Side-chain swaps in a minibinder

The target is a response regulatory domain-containing protein from Bacillales, or possibly one domain of it.

Target sequence: MYKVVIADDRSIVREGLHILLQSCGDYTVAGEAADGNEAIAQSLALAPDLLLTDLKMPGTSIIEGARSLKDTYPAMKIIILTAFDESEDIYRAIKAGVDGYLMKDTSPEVILSTIEDVMKGATCFQPKENSYDEPVLRRALL

Starting binder sequence: MSESERRAREALERFERTIAESAPDDPYVDGFARLMFAFLERMIDKAAAAGDERLLRALLEFADRAIRVYQEHRRRAREARQ

In silico complex, binder last:
């Protein structure tokens, strides 16, 4: 049973993540956050196995917070779900130690399989639907 | 009641509450509903594969409720447009 902190500034998105995680039975939501400050504070306090977070939230940058979290808890996994489709955000996330990066409109099956792969030690970056045409992950890892 | 049925009921109640609290023009409701239907479909497939007829019947009822709640939301959204 993996402990998860979910972070997004819109409550309906957090409710959707609850439903998504309930479908597996392998995850429990240990905390919720509505901004970057709460996301970092909850993750430091609760030491979750996974932080599942939006990129664009009020408060502290998740990119900068990820470095601090990884310094404190090297085993913590961090997955970004974003509405924005920018390749440069992927590069910054990789440099910060983020383990996964997905679009919010990704299918529930792909989100769940990505979480599963990341928890097993993979790094998964799929920023948009047509990323199949471009191996963005390979370029970002250079 | 099984653990799977309890989880599904809790998810449905969360769905119903969240939709009821959402504005008719909330742009996130369609994506939220997609997650709920994917959840129910996954649970239904598992129950059918396991031959769990009691759970399958409950999940089909939950799916009907989720559909009706979503259809009512879409009706409200259409009416809010003048």
């Amino acid at each position: 049973m993996y402990k998860v902190v979910i972070a997004d500034d819109r409550s309906i998105v957090r409710e959707g993540l609850h439903i998504l995680l309930q479908s597996c039975g392998d995850y429990t939501v240990a905390g919720e956050a509505a901004d970057g400050n709460e996301a970092i504070a909850q993750s430091l306090a609760l030491a979750p196995d996974l932080l599942l977070t939006d990129l664009k939230m009020p408060g502290t940058s998740i990119i900068e917070g990820a470095r601090s979290l990884k310094d404190t808890y090297p085993a913590m996994k961090i997955i970004i779900l974003t509405a924005f489709d920018e390749s440069e955000d992927i590069y910054r996330a990789i440099k910060a130690g983020v383990d996964g990066y997905l679009m919010k409109d990704t299918s529930p099956e792909v989100i769940l399989s990505t979480i599963e792969d990341v928890m097993k030690g993979a790094t998964c970056f799929q920023p948009k639907e047509n990323s199949y045409d471009e191996p963005v992950l390979r370029r970002a890892l250079l | 009641m099984s653990e799977s049925e309890r989880r599904a009921r809790e998810a449905l109640e969360r769905f119903e509450r969240t939709i009821a609290e959402s504005a008719p023009d909330d742009p996130y409701v369609d994506g939220f509903a997609r997650l709920m239907f994917a959840f129910l479909e996954r649970m239904i497939d598992k129950a059918a594969a396991a031959g769990d007829e009691r759970l399958l019947r409950a999940l089909l009822e939950f799916a009907d409720r989720a559909i009706r709640v979503y259809q009512e939301h879409r009706r409200r959204a259409r009416e809010a447009r003048q």

All structures and outcomes here are computed predictions, not laboratory measurements.

1. What does Tyr28Val do to the starting binder? The swap is predicted to be very harmful. Tyr28, in the binder's second helix, lies against the target's Arg10, Ile12 and Val13, and with valine no reliable complex emerges. A short, nonpolar side chain probably cannot span this patch and meet the charged arginine. The starting binder remains the running best.

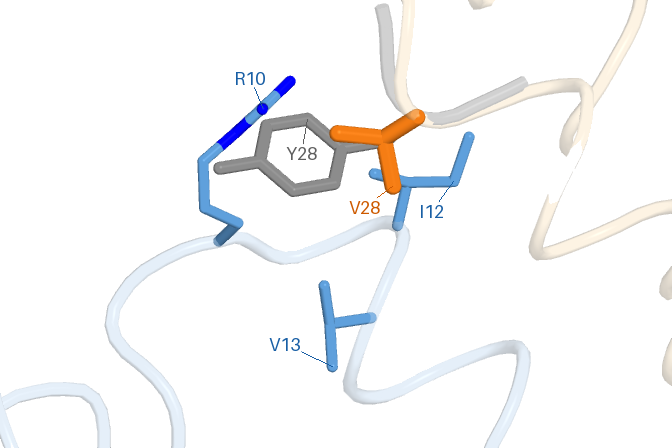
Tyr28Val beside the target's Arg10, Ile12 and Val13, with the old side chain gray, the new one orange and target residues blue. Dashes in these pictures mark polar contacts in a single prediction; the description keeps to bonds found in a majority of the models.

2. How does Phe32Thr fare? It is predicted to be very harmful and is dropped. One turn further along the second helix, Phe32 covers the target's Ile12, Glu15, Gly16 and Ile19. With threonine, the binder has no dependable placement. Glycine lacks a side chain, so Gly16 likely leaves a hollow that suits a broad, flat ring.

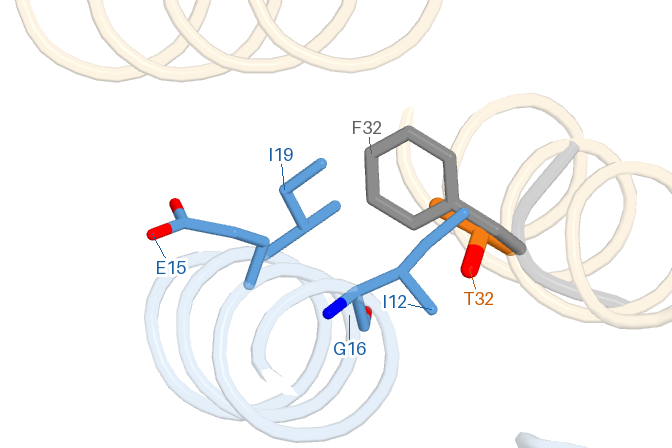
Phe32Thr laid onto the earlier pose, with the target's Ile12, Glu15, Gly16 and Ile19.

3. What follows from Phe15Met+Arg42Lys? The pair is predicted to be very harmful, and the running best stands. Phe15, in the binder's first helix, only grazes the target's Ile19, while Arg42, in the second, brushes Ser23 and Leu112. Such light contacts do not explain why the modelled complex becomes unreliable, and neither swap can be singled out.

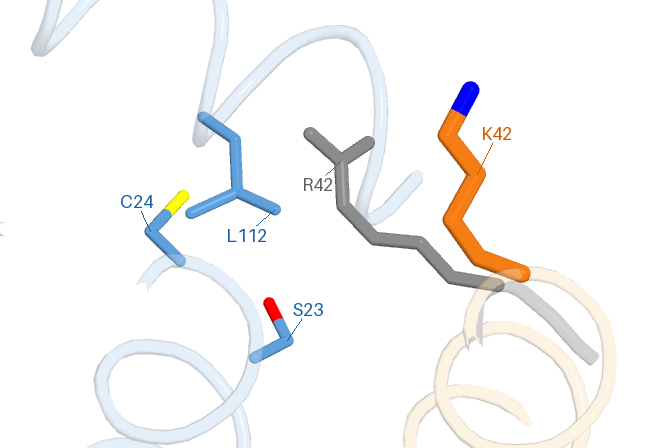
Arg42Lys laid onto the earlier pose, near the target's Ser23, Cys24 and Leu112.

4. What is the effect of Thr18Val? It is predicted to be helpful, and this design becomes the running best. Both residues rest on the target's Ile12 and Glu15 from the first helix. Valine keeps threonine's shape but trades a hydroxyl for a methyl, which probably suits the nonpolar Ile12 better. Elsewhere, the binder's Arg17 gains a salt bridge to the target's Glu15, and its Arg42 settles against Leu112.

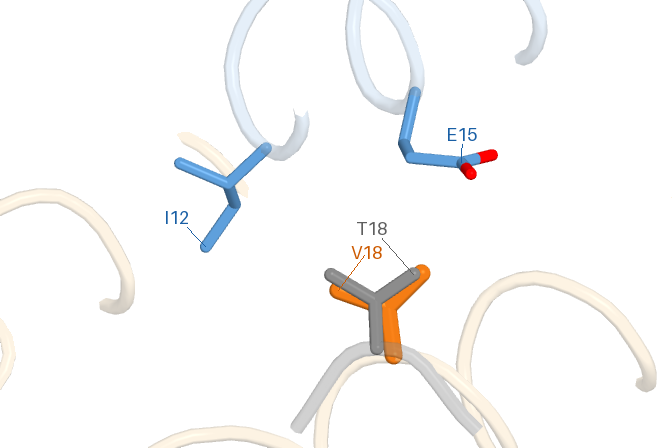
Thr18Val with the target's Ile12 and Glu15.

5. How does Arg7Lys+Phe39Asn compare with the running best? It is predicted to be very harmful and is set aside. Arg7, in the first helix, hydrogen-bonds to the backbone of the target's Gln22, and Phe39, in the second, covers Ile19, Gln22 and Ser23. The new design cannot be docked with confidence. Small, polar asparagine seems a poor cover for Ile19, though the lysine may contribute too.

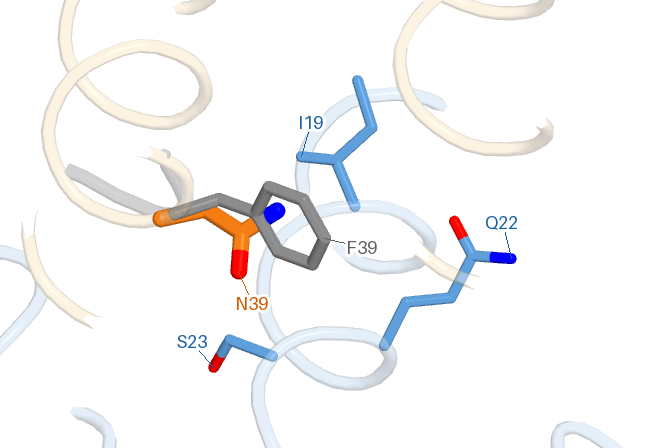
Phe39Asn laid onto the earlier pose, with the target's Ile19, Gln22 and Ser23.

6. What happens with Phe32Met+Arg34Ser? These second-helix swaps are predicted to be very harmful, so neither is kept. Phe32 had covered the surface around the target's Gly16, whereas Arg34 only skimmed Asp105 and Pro108. No trustworthy pose remains. Flexible methionine may be a poor substitute for the ring despite being hydrophobic, but the serine prevents a clean test.

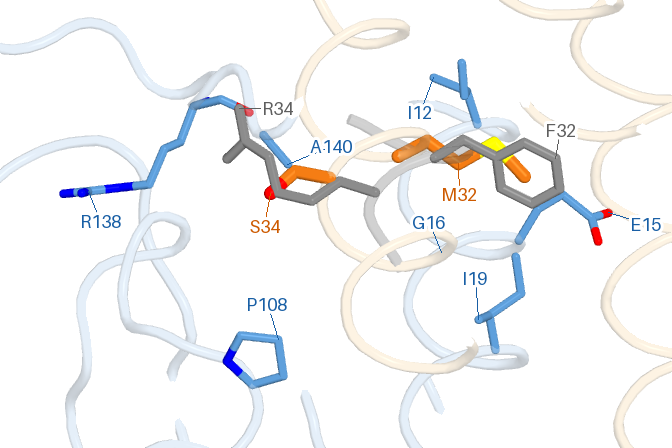
Phe32Met+Arg34Ser, with target residues including Ile12, Glu15, Gly16, Ile19 and Pro108.

7. What about Arg17Gln? The swap is predicted to be harmful and is discarded. Arg17 reaches from the first helix to form a salt bridge with the target's Glu15, while neutral glutamine holds no lasting contact. The binder's Arg14 also loses its packing against the target's His18 and Ile19. New contacts, from binder Leu35 to Leu17 and Leu20 and from binder Arg42 to Ser23, apparently do not compensate.

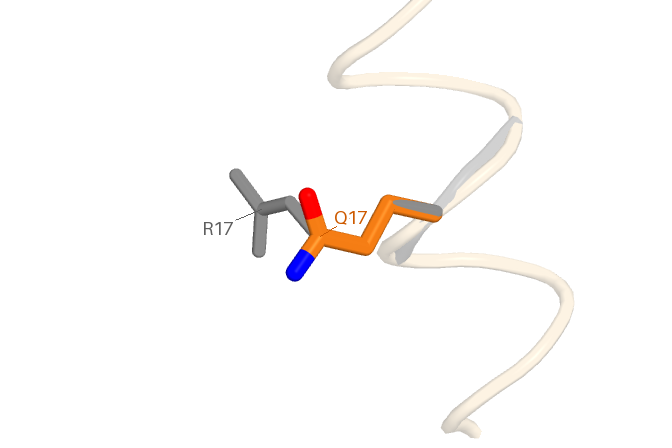
Arg17Gln with the old binder laid onto the new pose and no target residue close enough to draw.

8. Where does Val29Pro+Arg42Ala lead? To a design in which the change is predicted to be very harmful, leaving the running best in place. In the second helix, Val29 had grazed the target's Ile12 and Arg42 had leaned on Leu112. Now the binder's position is uncertain. Proline could distort the helix and alanine removes arginine's reach, so either may be responsible.

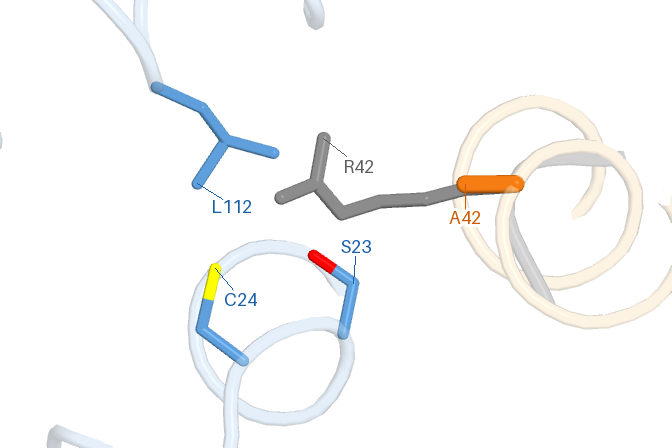
Arg42Ala laid onto the earlier pose, near the target's Ser23, Cys24 and Leu112.

9. What does Ala11Glu+Arg74Lys do? The pair is predicted to be helpful, and both swaps enter the running best. Ala11, in the first helix, touched only the target's Ile19. Glutamate keeps that contact, reaches Gln22 and hydrogen-bonds to His18. The binder's Arg7 now rests on Gln22, and its Arg42 gains contact with Ser23 and a salt bridge to Glu109. Position 74, in the third helix, has no steady target contact either way, so Glu11 is the likelier cause, though it is not tested alone.

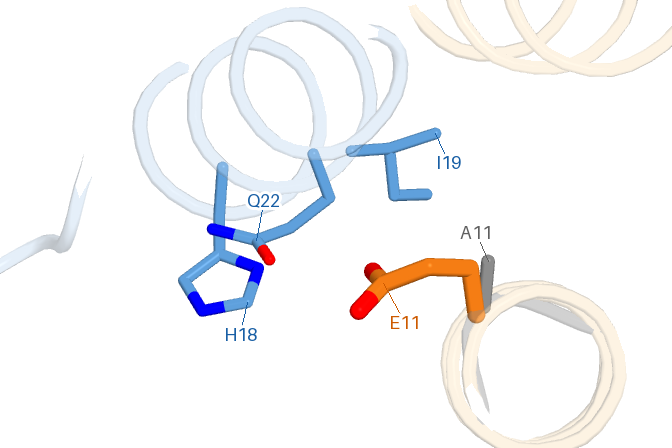
Ala11Glu with the target's His18, Ile19 and Gln22, the old binder laid onto the new pose.

10. How does Arg34Phe+Glu41Tyr turn out? It is predicted to be very harmful and is not carried forward. In the second helix, Arg34 had lightly touched the target from Asp105 to Pro108, and Glu41 had no stable contact. With aromatic rings replacing both charges, no convincing complex forms. The old contacts offer little explanation.

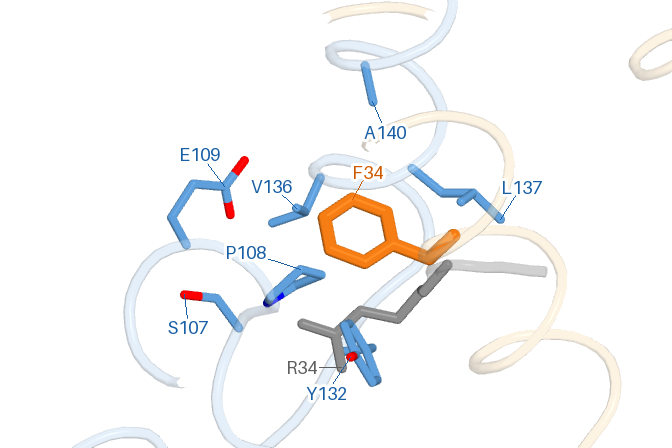
Arg34Phe with target residues including Ser107, Pro108, Glu109 and Tyr132.

11. What comes of Asp26Leu+Ile67Tyr? This combination is predicted to be very harmful, and the running best is unchanged. Asp26, in the loop between the binder's first two helices, forms a salt bridge with the target's Arg10, which leucine cannot do. Ile67, in the third helix, had no steady target contact. The lost charge may explain why the pose becomes unreliable, but the bulky tyrosine could also interfere.

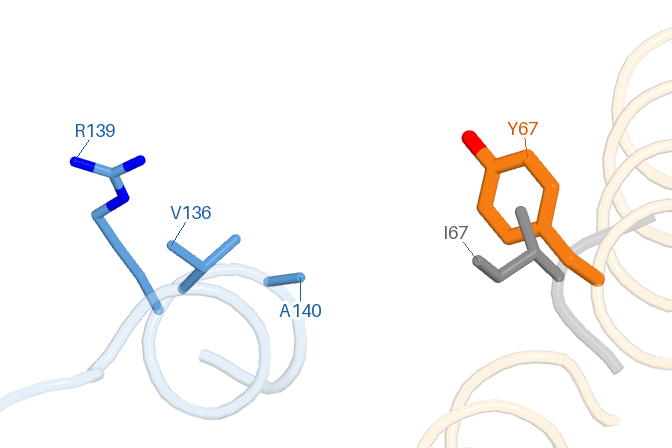
Ile67Tyr near the target's Val136, Arg139 and Ala140.

12. How does Phe39Val+Lys46Arg do? The two second-helix swaps are predicted to be very harmful and are dropped. Valine keeps Phe39's contacts with the target's Ile19 and Ser23 but misses Gln22. Arginine loses Lys46's hydrogen bond to the Ser23 backbone. The binder's Arg7 and Arg42 also give up packing against Gln22 and Ser23, respectively. This end of the interface seems to loosen, despite new contacts from binder Tyr28 to Arg10 and binder Leu35 to Ile19.

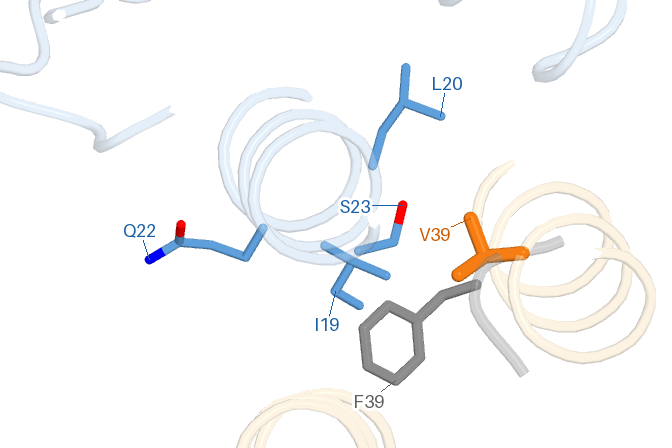
Phe39Val with the target's Ile19, Leu20, Gln22 and Ser23.

13. What is the result of Arg7Tyr+Glu11Thr? Together, these first-helix swaps are predicted to be very harmful, so the running best holds. Tyrosine keeps Arg7's contact with the target's Gln22 and adds a hydrogen bond. Threonine retains Ile19 but loses Glu11's links to His18 and Gln22. The binder shifts, and its Arg14 loses contacts with the target's Glu15 and His18. Binder Arg34 and Phe37 gain contacts with Pro108 and Pro135, but its Glu41 nears the target's Glu109, where like charges probably repel.

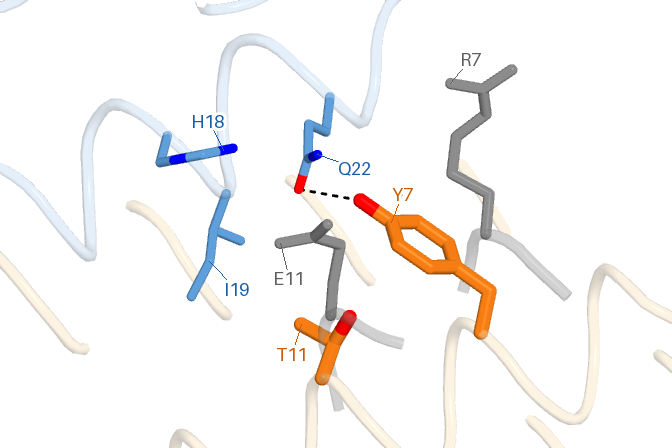
Arg7Tyr+Glu11Thr with the target's His18, Ile19 and Gln22.

14. What does Tyr28Glu+Phe37Val do in the second helix? The pair is predicted to be helpful and yields a new running best. Like tyrosine, Glu28 lies against the target's Ile12 and Val13, but it turns the contact with Arg10 into a salt bridge. Position 37 has no steady target contact before or after, and the binder's Arg42 loses its bridge to Glu109. Charge pairing with Arg10 plausibly explains the gain, although Val37 may share the credit.

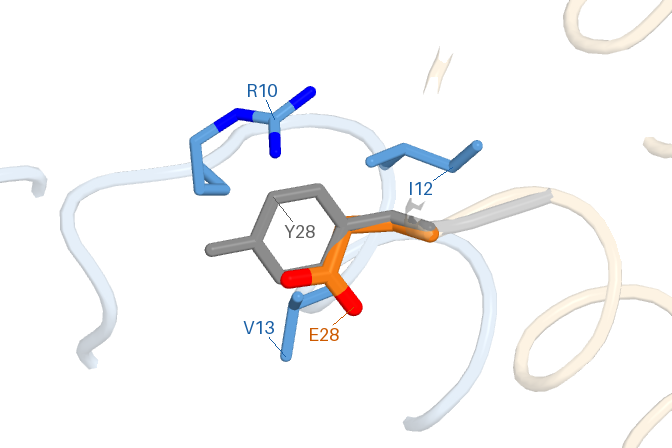
Tyr28Glu with the target's Arg10, Ile12 and Val13.

15. What happens with Arg17Lys+Lys46Ile? The change is predicted to be very harmful and is left behind. In the first helix, lysine keeps the positive charge but loses Arg17's salt bridge to the target's Glu15, suggesting that arginine's reach and shape matter. In the second, isoleucine only brushes the target's Ser23 and cannot replace Lys46's hydrogen bond to its backbone. The binder's Arg42 takes up such a bond, apparently without making good the losses.

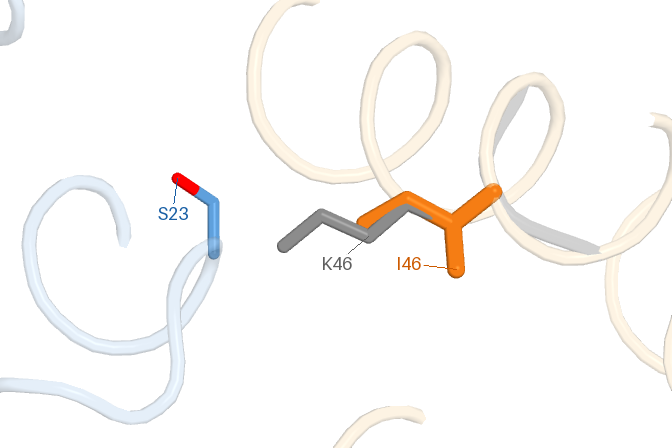
Lys46Ile beside the target's Ser23, the old binder laid onto the new pose.

16. How does Glu11Ala+Val18Ala fare? These first-helix swaps are predicted to be very harmful, and neither is kept. Ala11 still touches the target's Ile19 but loses the His18 hydrogen bond and the Gln22 contact. Ala18 keeps the target's Glu15 but no longer meets Ile12. Both side chains appear too short, though their separate costs are unknown.

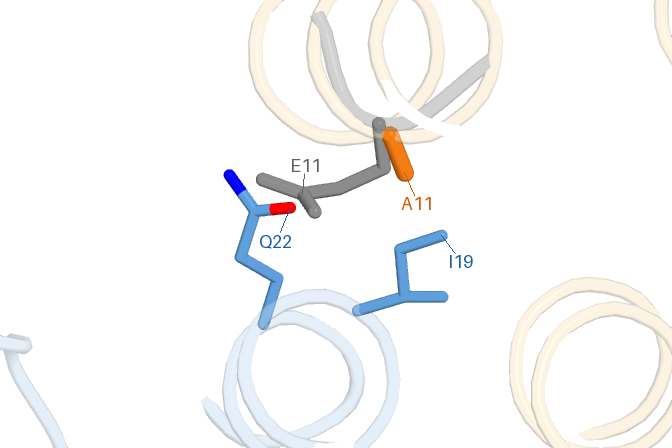
Glu11Ala with the target's Ile19 and Gln22, the old binder laid onto the new pose.

17. What follows from Glu28Leu+Phe32Glu? This second-helix pair is predicted to be very harmful and is discarded. Leucine cannot maintain Glu28's salt bridge to the target's Arg10. Glutamate replaces the ring over Ile12, Gly16 and Ile19, bringing negative charge near the target's Glu15. Either mismatch could explain why no credible pose is found.

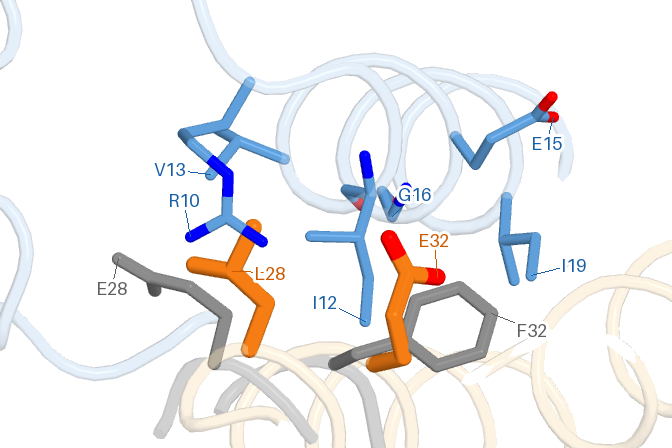
Glu28Leu+Phe32Glu laid onto the earlier pose, with the target's Arg10, Ile12, Val13, Glu15, Gly16 and Ile19.

18. What does Arg42Gln do? It is predicted to be very harmful, and the running best stays. From the second helix, Arg42 hydrogen-bonds to the target's Ser23 and rests against both Ser23 and Leu112. Glutamine still touches Ser23 but loses the hydrogen bond and Leu112. This lone swap suggests that the site favors arginine's length and broad, charged tip.

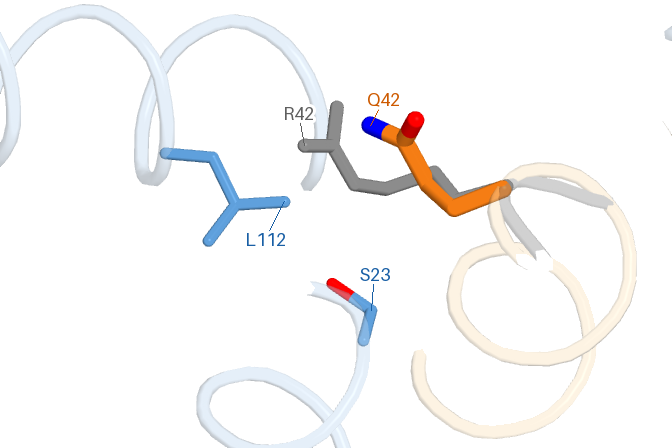
Arg42Gln with the target's Ser23 and Leu112, the old binder laid onto the new pose.

The best overall is design 14, which carries Ala11Glu+Thr18Val+Tyr28Glu+Phe37Val+Arg74Lys. It is predicted to be far better than the starting binder, with a confidently modelled interface.

Final binder sequence: MSESERRAREELERFERVIAESAPDDPEVDGFARLMVAFLERMIDKAAAAGDERLLRALLEFADRAIRVYQEHKRRAREARQ

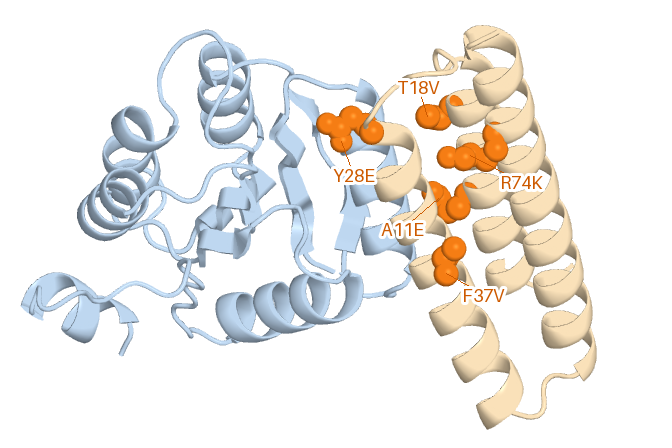
The whole final complex, with the target pale blue, the binder pale orange and side chains that differ from the start as orange spheres.

For this target, the predictions favor a hydrophobic center. The binder's Phe32 covers the target's Gly16 and its neighbors, Phe39 covers Ile19, Gln22 and Ser23, and Val18 meets Ile12. Binder Leu35, Met36 and Ala38 complete the surface around the target's Leu17, Ile19 and Pro108, though they are never swapped.

Around that center, the predictions favor polar side chains matched in charge and reach. The binder's Asp26 and Glu28 pair with the target's Arg10, and its Arg14 and Arg17 pair with Glu15. Binder Glu11 and Arg14 hydrogen-bond to His18, while Arg42 and Lys46 hold Ser23.

The predictions argue against replacing the rings at binder positions 32 and 39, shortening 11 or 18, putting nonpolar residues at 26 or 28, and giving up arginine at 17 or 42 or lysine at 46. The evidence is clearest for positions 17, 28, 32 and 42 and for valine at 18, where single swaps isolate the effect, while the rest is inferred from paired swaps.